Side-chain changes in a minibinder against MraZ

The target was the transcriptional regulator MraZ from a Betaproteobacteria bacterium.

Target sequence: MFEGAAALTLDDKGRLSMPARHRETLATQYEGRITLTRHPDRCLVIYPRPVWEAKRAELAQMPFEAREWVRIIVGSARSLELDSAGRVLVPAELRTVAGLERDVVLIGLENRLELWDAATRAEHEKAALEAGVPDAFKRFIF

Starting binder: GPPPSAGSPLARAFYKTLFIAQIRLQQMPGGNEERVRELERRFEASGDPELLRELREIVEELRREQAAQ

Predicted complex (target, then binder):
Amino acid sequence: MFEGAAALTLDDKGRLSMPARHRETLATQYEGRITLTRHPDRCLVIYPRPVWEAKRAELAQMPFEAREWVRIIVGSARSLELDSAGRVLVPAELRTVAGLERDVVLIGLENRLELWDAATRAEHEKAALEAGVPDAFKRFIF
Amino acid sequence: GPPPSAGSPLARAFYKTLFIAQIRLQQMPGGNEERVRELERRFEASGDPELLRELREIVEELRREQAAQ
């Protein structure tokens, strides 16, 4: 569904122009309706609205020990719509917690997108490559 | 000059810009792949600030080409 990475820029108001391939999917399958929230890795997740509704239901079932992170994820969630030009204003509070500046990277992860500050994403990828393939992948056939 | 410090502001800016370039090259393959690889090699050898400026020019060229499509 959503695949690949895209290098983008936020405009002066903090708007993200959704790449055409994702814009088409969001418009035709999801009426342009998305929900943004924060991720522990200091990025934002962009869910199509029905995917967010399922994720929210899943979060409601988390054990008591997870309650603070459930509050953070659900409490930070902002339901938004793409405008007629395929843009969305990323709320200022979410831009702050994810450290977003002008240069951003959008990553497709099948049923959702992630929005990263480009410098933060570059540092995370470099660290992951330097750490090597984790144990979880040692039996994975590529 | 000595090789650039990995954590210096110049190195951080260069490698951020390199990451952006590599993503844009995946989106729009063309003749710029070798130019970017050469800039990376030269930066690792010298830390020359001019190489960041050259790399930014390539990223802007790629951005404009992508926007024209």

All structures and binding outcomes here were predicted from computer models of the interface, not measured.

The first variant put methionine in place of the binder's Arg24, which hydrogen-bonded to the backbone of target Ala7, and valine in place of Arg63, which grazed target Thr9. It was predicted to come out level with the starting binder, which remained the working design. Neither new residue held a steady contact, but binder Tyr15 and Phe19 gained packing on target Lys126 and Glu125, respectively, perhaps offsetting the loss.

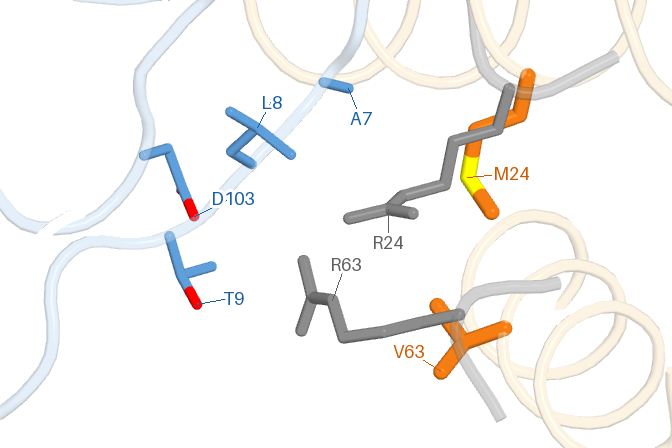
Methionine at 24 and valine at 63 near target Ala7, Leu8, Thr9 and Asp103, with old side chains gray, new ones orange and target residues blue. These views use one predicted model apiece and draw its polar contacts as dashes; the text counts only contacts that most of the models share.

Next came arginine in place of Lys16 and aspartate in place of Phe19. The lysine formed a salt bridge with target Asp103 and touched Ala118 and Ala119; the phenylalanine lay against target Val105, Arg121 and Ala122. This variant was dropped, with far weaker predicted binding. It had no reliable pose, and either change could have been responsible.

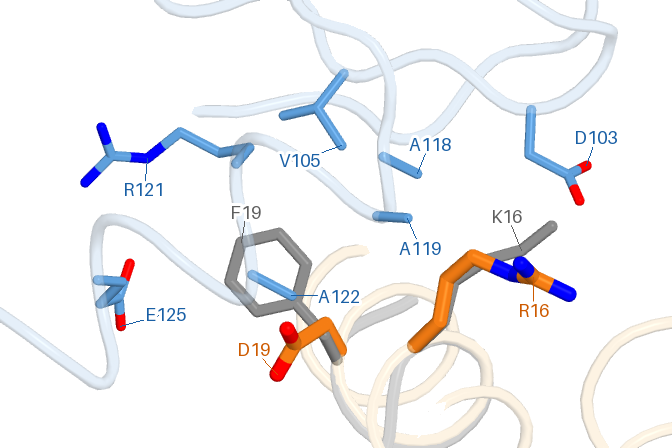
Arginine at 16 and aspartate at 19, laid onto the earlier pose, near target Asp103, Val105 and Ala122.

Serine went in place of Ile23, which packed against target Ala5, Ala6, Ala7 and Val105, and glycine in place of Gln27, which touched target Ala6. Predicted affinity fell sharply, and the binder could not be placed with confidence. Shrinking both side chains probably left this nonpolar patch uncovered.

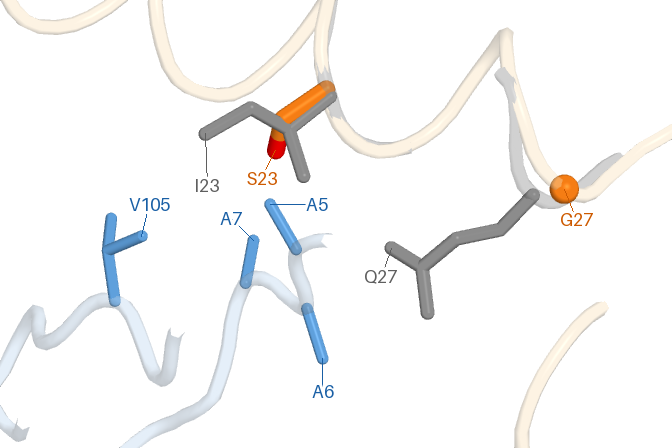
Serine at 23 and glycine at 27, laid onto the earlier pose, near target Ala5, Ala6, Ala7 and Val105.

Asparagine in place of Phe19 altered only the residue facing target Val105, Arg121 and Ala122. The models put this variant far behind the working design, with no dependable pose. A small polar amide was probably a poor partner for the hydrocarbon parts of those residues.

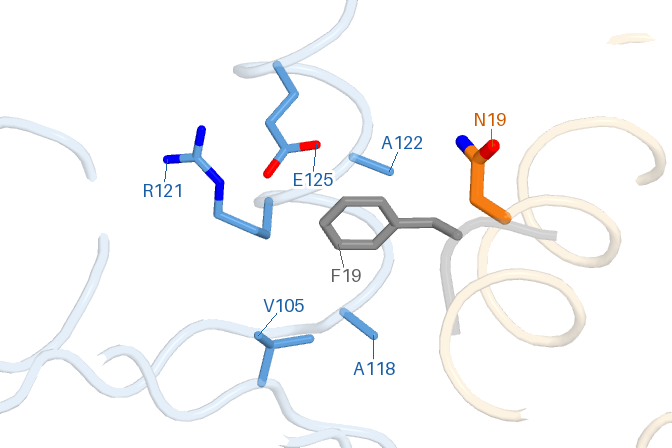
Asparagine at 19 near target Val105, Arg121 and Ala122.

Another variant had methionine in place of Ile20, which rested on target Asp103 and Ala118, and glycine in place of Ile23, over the target's three alanines. It was expected to bind far worse and was discarded. No convincing pose emerged. Glycine offers no side chain and tends to destabilize helices, though methionine may have contributed too.

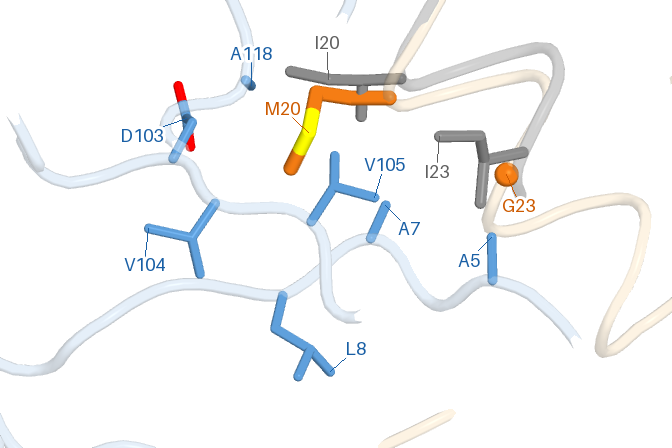
Methionine at 20 and glycine at 23 near target Ala7, Asp103, Val105 and Ala118.

Tryptophan in place of Ile23 enlarged the side chain facing the target's Ala5 to Ala7 stretch and Val105. Computed affinity was greatly reduced, and the pose became uncertain. The double ring was probably too bulky to sit against these strands.

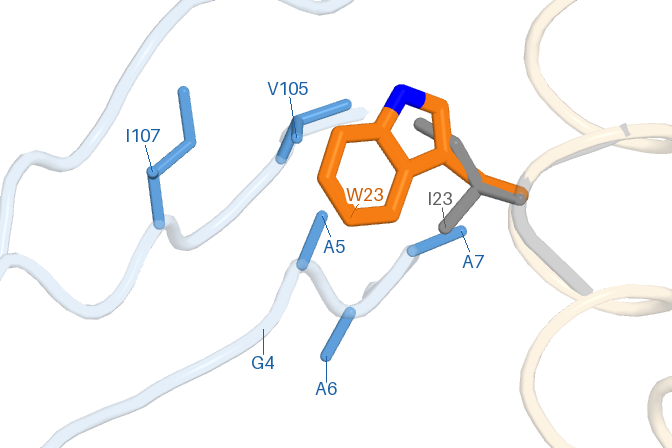
Tryptophan at 23, laid onto the earlier pose, near target Ala5, Ala6, Ala7 and Val105.

Asparagine in place of Ile20, beside target Asp103 and Ala118, was paired with leucine in place of Ile23, on the alanine patch. The pair was predicted to finish about even with the working design and was not kept. Leu23 preserved the isoleucine's contacts, and Asn20 hydrogen-bonded to target Asp103. Binder Lys16 switched its salt bridge from target Asp103 to Glu123, while Arg24 moved its backbone bond from target Ala7 to Leu8. These exchanges apparently balanced out.

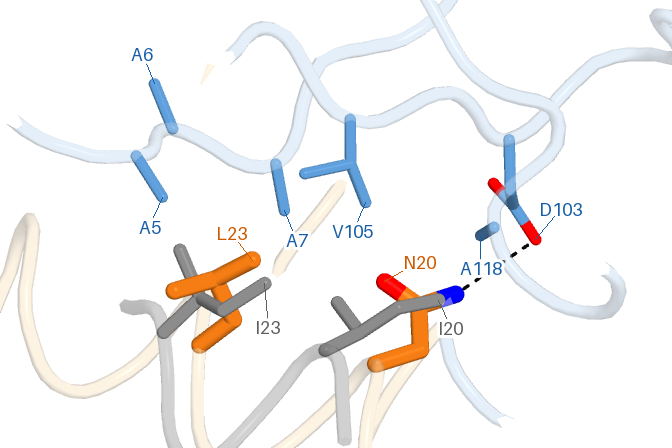
Asparagine at 20 and leucine at 23 near target Ala7, Asp103, Val105 and Ala118.

Tyrosine then went in place of Phe19 and aspartate in place of Ile23, both of which touched target Val105. This variant was rejected for much poorer predicted binding and lacked a trustworthy pose. Burying a charge against alanines was a plausible cause, but the added hydroxyl's effect could not be separated.

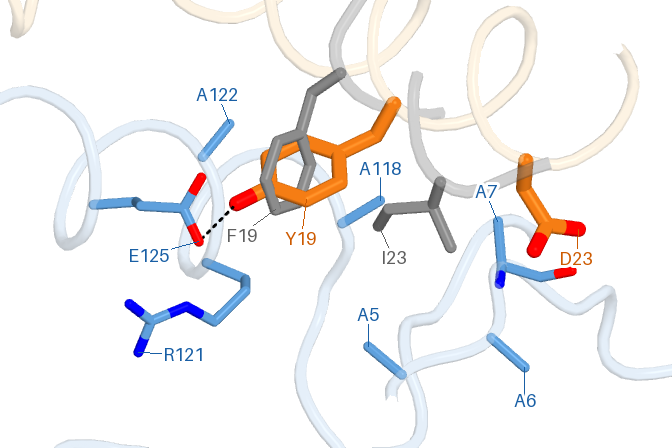
Tyrosine at 19 and aspartate at 23 near target Ala5, Ala7, Arg121 and Ala122.

Methionine in place of Ile23 offered the same alanine and valine patch an unbranched side chain. Modelled affinity declined, and no clear pose was found. Being nonpolar was apparently not enough; a compact, branched shape may have mattered too.

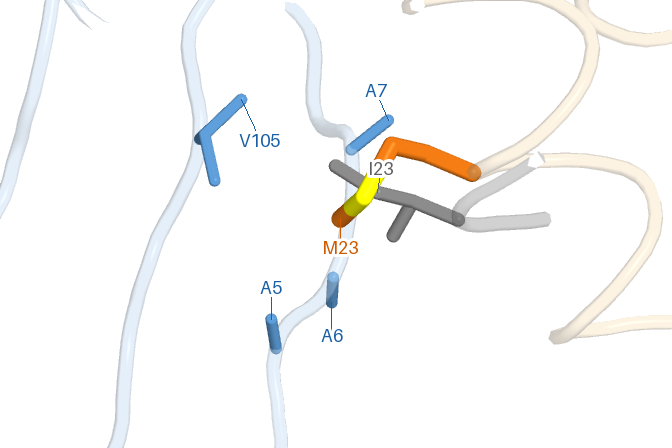
Methionine at 23 near target Ala5, Ala6, Ala7 and Val105.

Arginine in place of Lys16, the partner of target Asp103, was combined with leucine in place of Ile23, on the alanine patch. The combination was predicted to trail the working design, and its placement was unreliable. Leucine had been tolerated alongside Asn20, so suspicion fell on arginine, without proof.

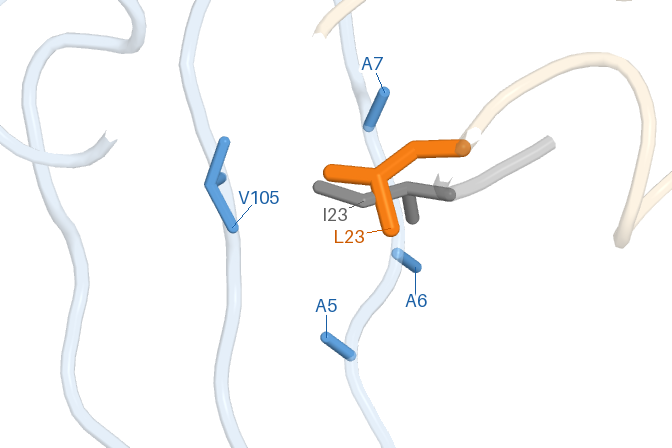
Leucine at 23 near target Ala5, Ala6, Ala7 and Val105.

Leucine in place of Phe19 removed the ring lying on target Val105, Arg121 and Ala122. This variant was a keeper: it was predicted to bind far better and became the working design. Leu19 retained target Arg121 and Ala122 but lost Val105. Binder Tyr15 gained packing on target Lys126, and Gln27 a hydrogen bond to the backbone of target Ala5. A smaller but still nonpolar side chain may have let the helix settle more comfortably.

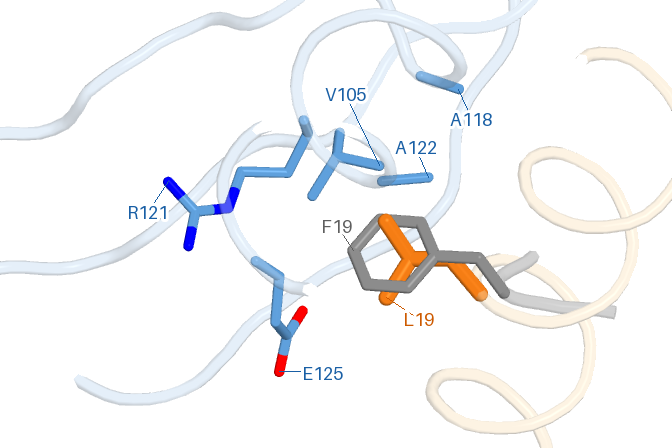
Leucine at 19 near target Val105, Arg121 and Ala122.

With Leu19 carried forward, asparagine went in place of Arg12, which touched target Ala119 and formed a salt bridge with Glu123. Expected affinity dropped. Asn12 made no lasting contact, probably because it lacked both reach and charge, and new packing of binder Lys16 on target Asp103 did not compensate.

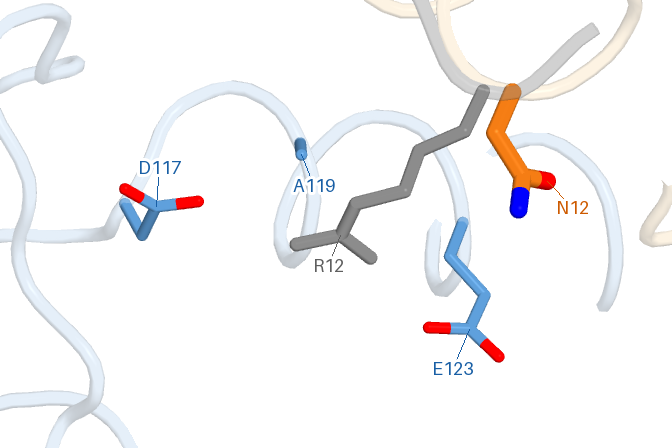
Asparagine at 12 near target Asp117, Ala119 and Glu123.

Alanine in place of Glu40 changed a residue in the binder's second helix that had no steady target contact. It was predicted to perform about as well as the working design and was not adopted. Ala40 also stayed clear of the target, which likely explained the tie.

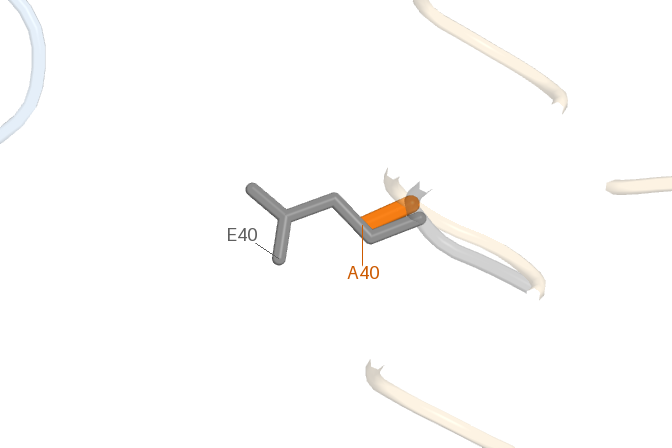
Alanine at 40, with no target residue close enough to be drawn.

Arginine in place of Lys16 was then tested alone, at the position that contacted target Asp103, Ala118 and Ala119. The variant was set aside, as its computed binding was far weaker. Arg16 kept both alanine contacts but lost the salt bridge. Despite having the same charge, its longer side chain and flat tip apparently could not meet Asp103 as lysine did.

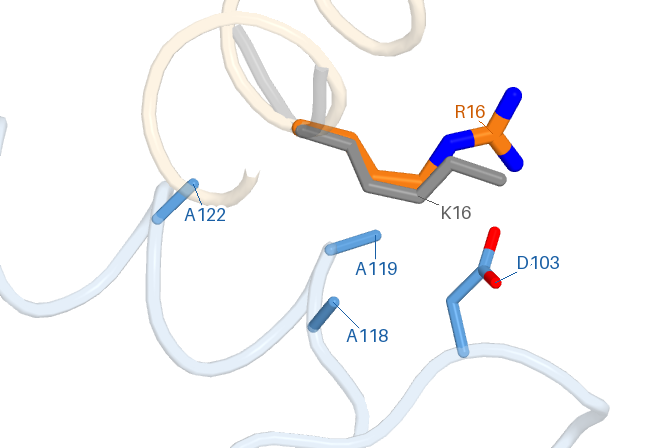
Arginine at 16 near target Asp103, Ala118 and Ala119.

Isoleucine in place of Arg24, which hydrogen-bonded to the backbone of target Ala7, came with glutamate in place of Arg56, which had no regular target contact. Predicted affinity improved, and both changes entered the working design. Ile24 only brushed target Ala7, and Glu56 made no stable contact. The contacts did not explain the gain, and neither change could be credited alone.

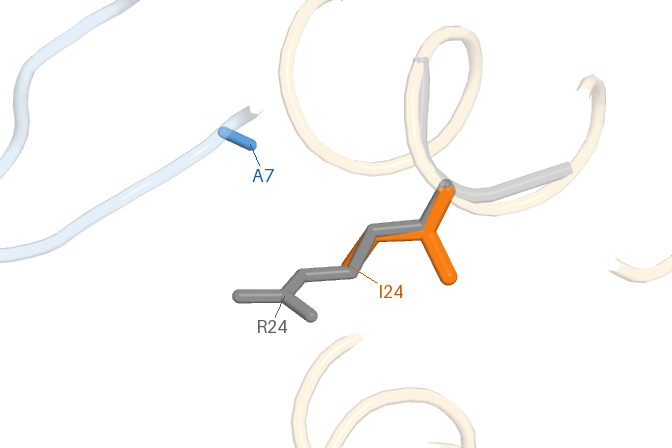
Isoleucine at 24 near target Ala7.

Tyrosine went in place of Arg12, which now formed salt bridges with target Asp117 and Glu123 and touched Ala119. The prediction placed this variant behind the working design. Tyr12 packed against target Ala119 and Glu123, but both bridges vanished, and binder Ile20 lost contact with target Ala7. As with asparagine, a neutral residue seemed to suit this acidic spot less well.

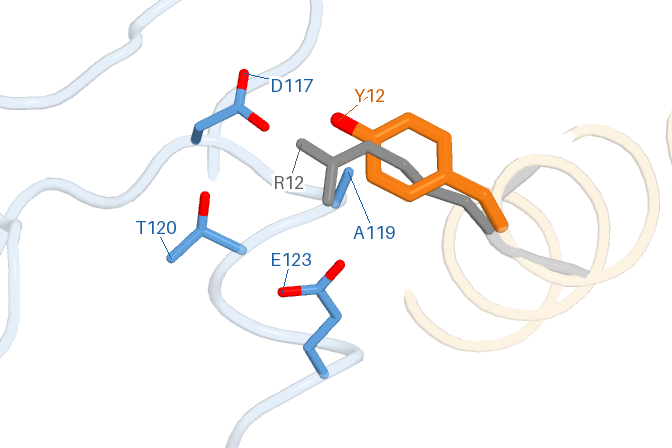
Tyrosine at 12 near target Asp117, Ala119 and Glu123.

Histidine in place of Leu19, which lay on target Arg121 and Ala122, was paired with lysine in place of Arg63, which formed a salt bridge with target Asp103 close to the like-charged Arg102. This variant was dropped, with much weaker binding predicted. His19 touched the same residues as leucine, while Lys63 held no steady contact. The polar ring, the lost bridge or both could have been responsible.

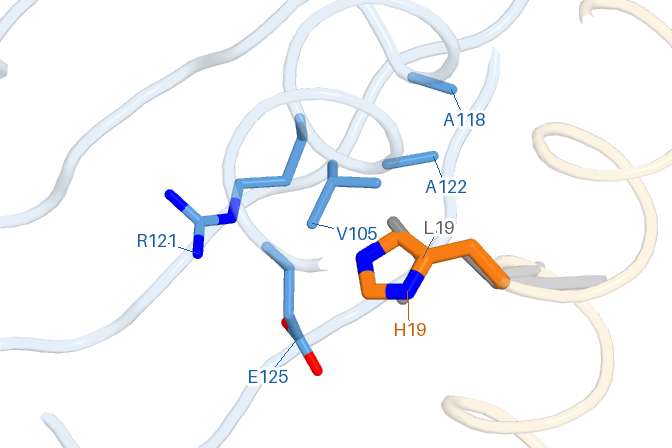
Histidine at 19 near target Val105, Arg121 and Ala122.

The best design overall carried leucine in place of Phe19, isoleucine in place of Arg24 and glutamate in place of Arg56. It was predicted to bind far better than the starting binder, with a confidently modelled interface.

Final binder: GPPPSAGSPLARAFYKTLLIAQIILQQMPGGNEERVRELERRFEASGDPELLRELEEIVEELRREQAAQ

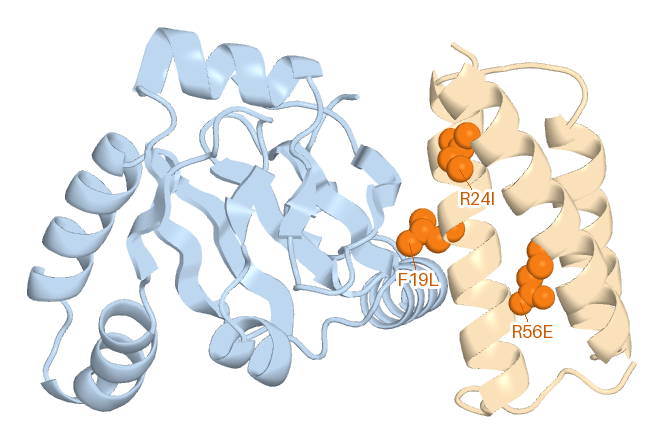
The whole final complex, with the target pale blue, the binder pale orange and side chains that differ from the start as orange spheres.

The predictions favored a binder whose first helix presented a nonpolar center to MraZ, with positive charges alongside. Position 19 did best with leucine against target Arg121 and Ala122. Position 23 favored a branched aliphatic residue over target Ala5 to Ala7 and Val105: isoleucine, or leucine in one pairing. Binder Ile20 added packing on target Ala7, Asp103 and Ala118, though asparagine was tolerated in that same pairing, and Tyr15 rested on target Lys126.

Among the charges, the models preferred arginine at binder position 12, facing target Asp117 and Glu123, and lysine at 16, facing target Asp103. Binder Arg63 also reached target Asp103, but its value was never isolated, and the backbone hydrogen bond from Arg24 appeared dispensable. The predictions argued against polar or charged residues at 19 and 23, against glycine, tryptophan or methionine at 23, against neutral residues at 12, and against treating arginine as interchangeable with lysine at 16.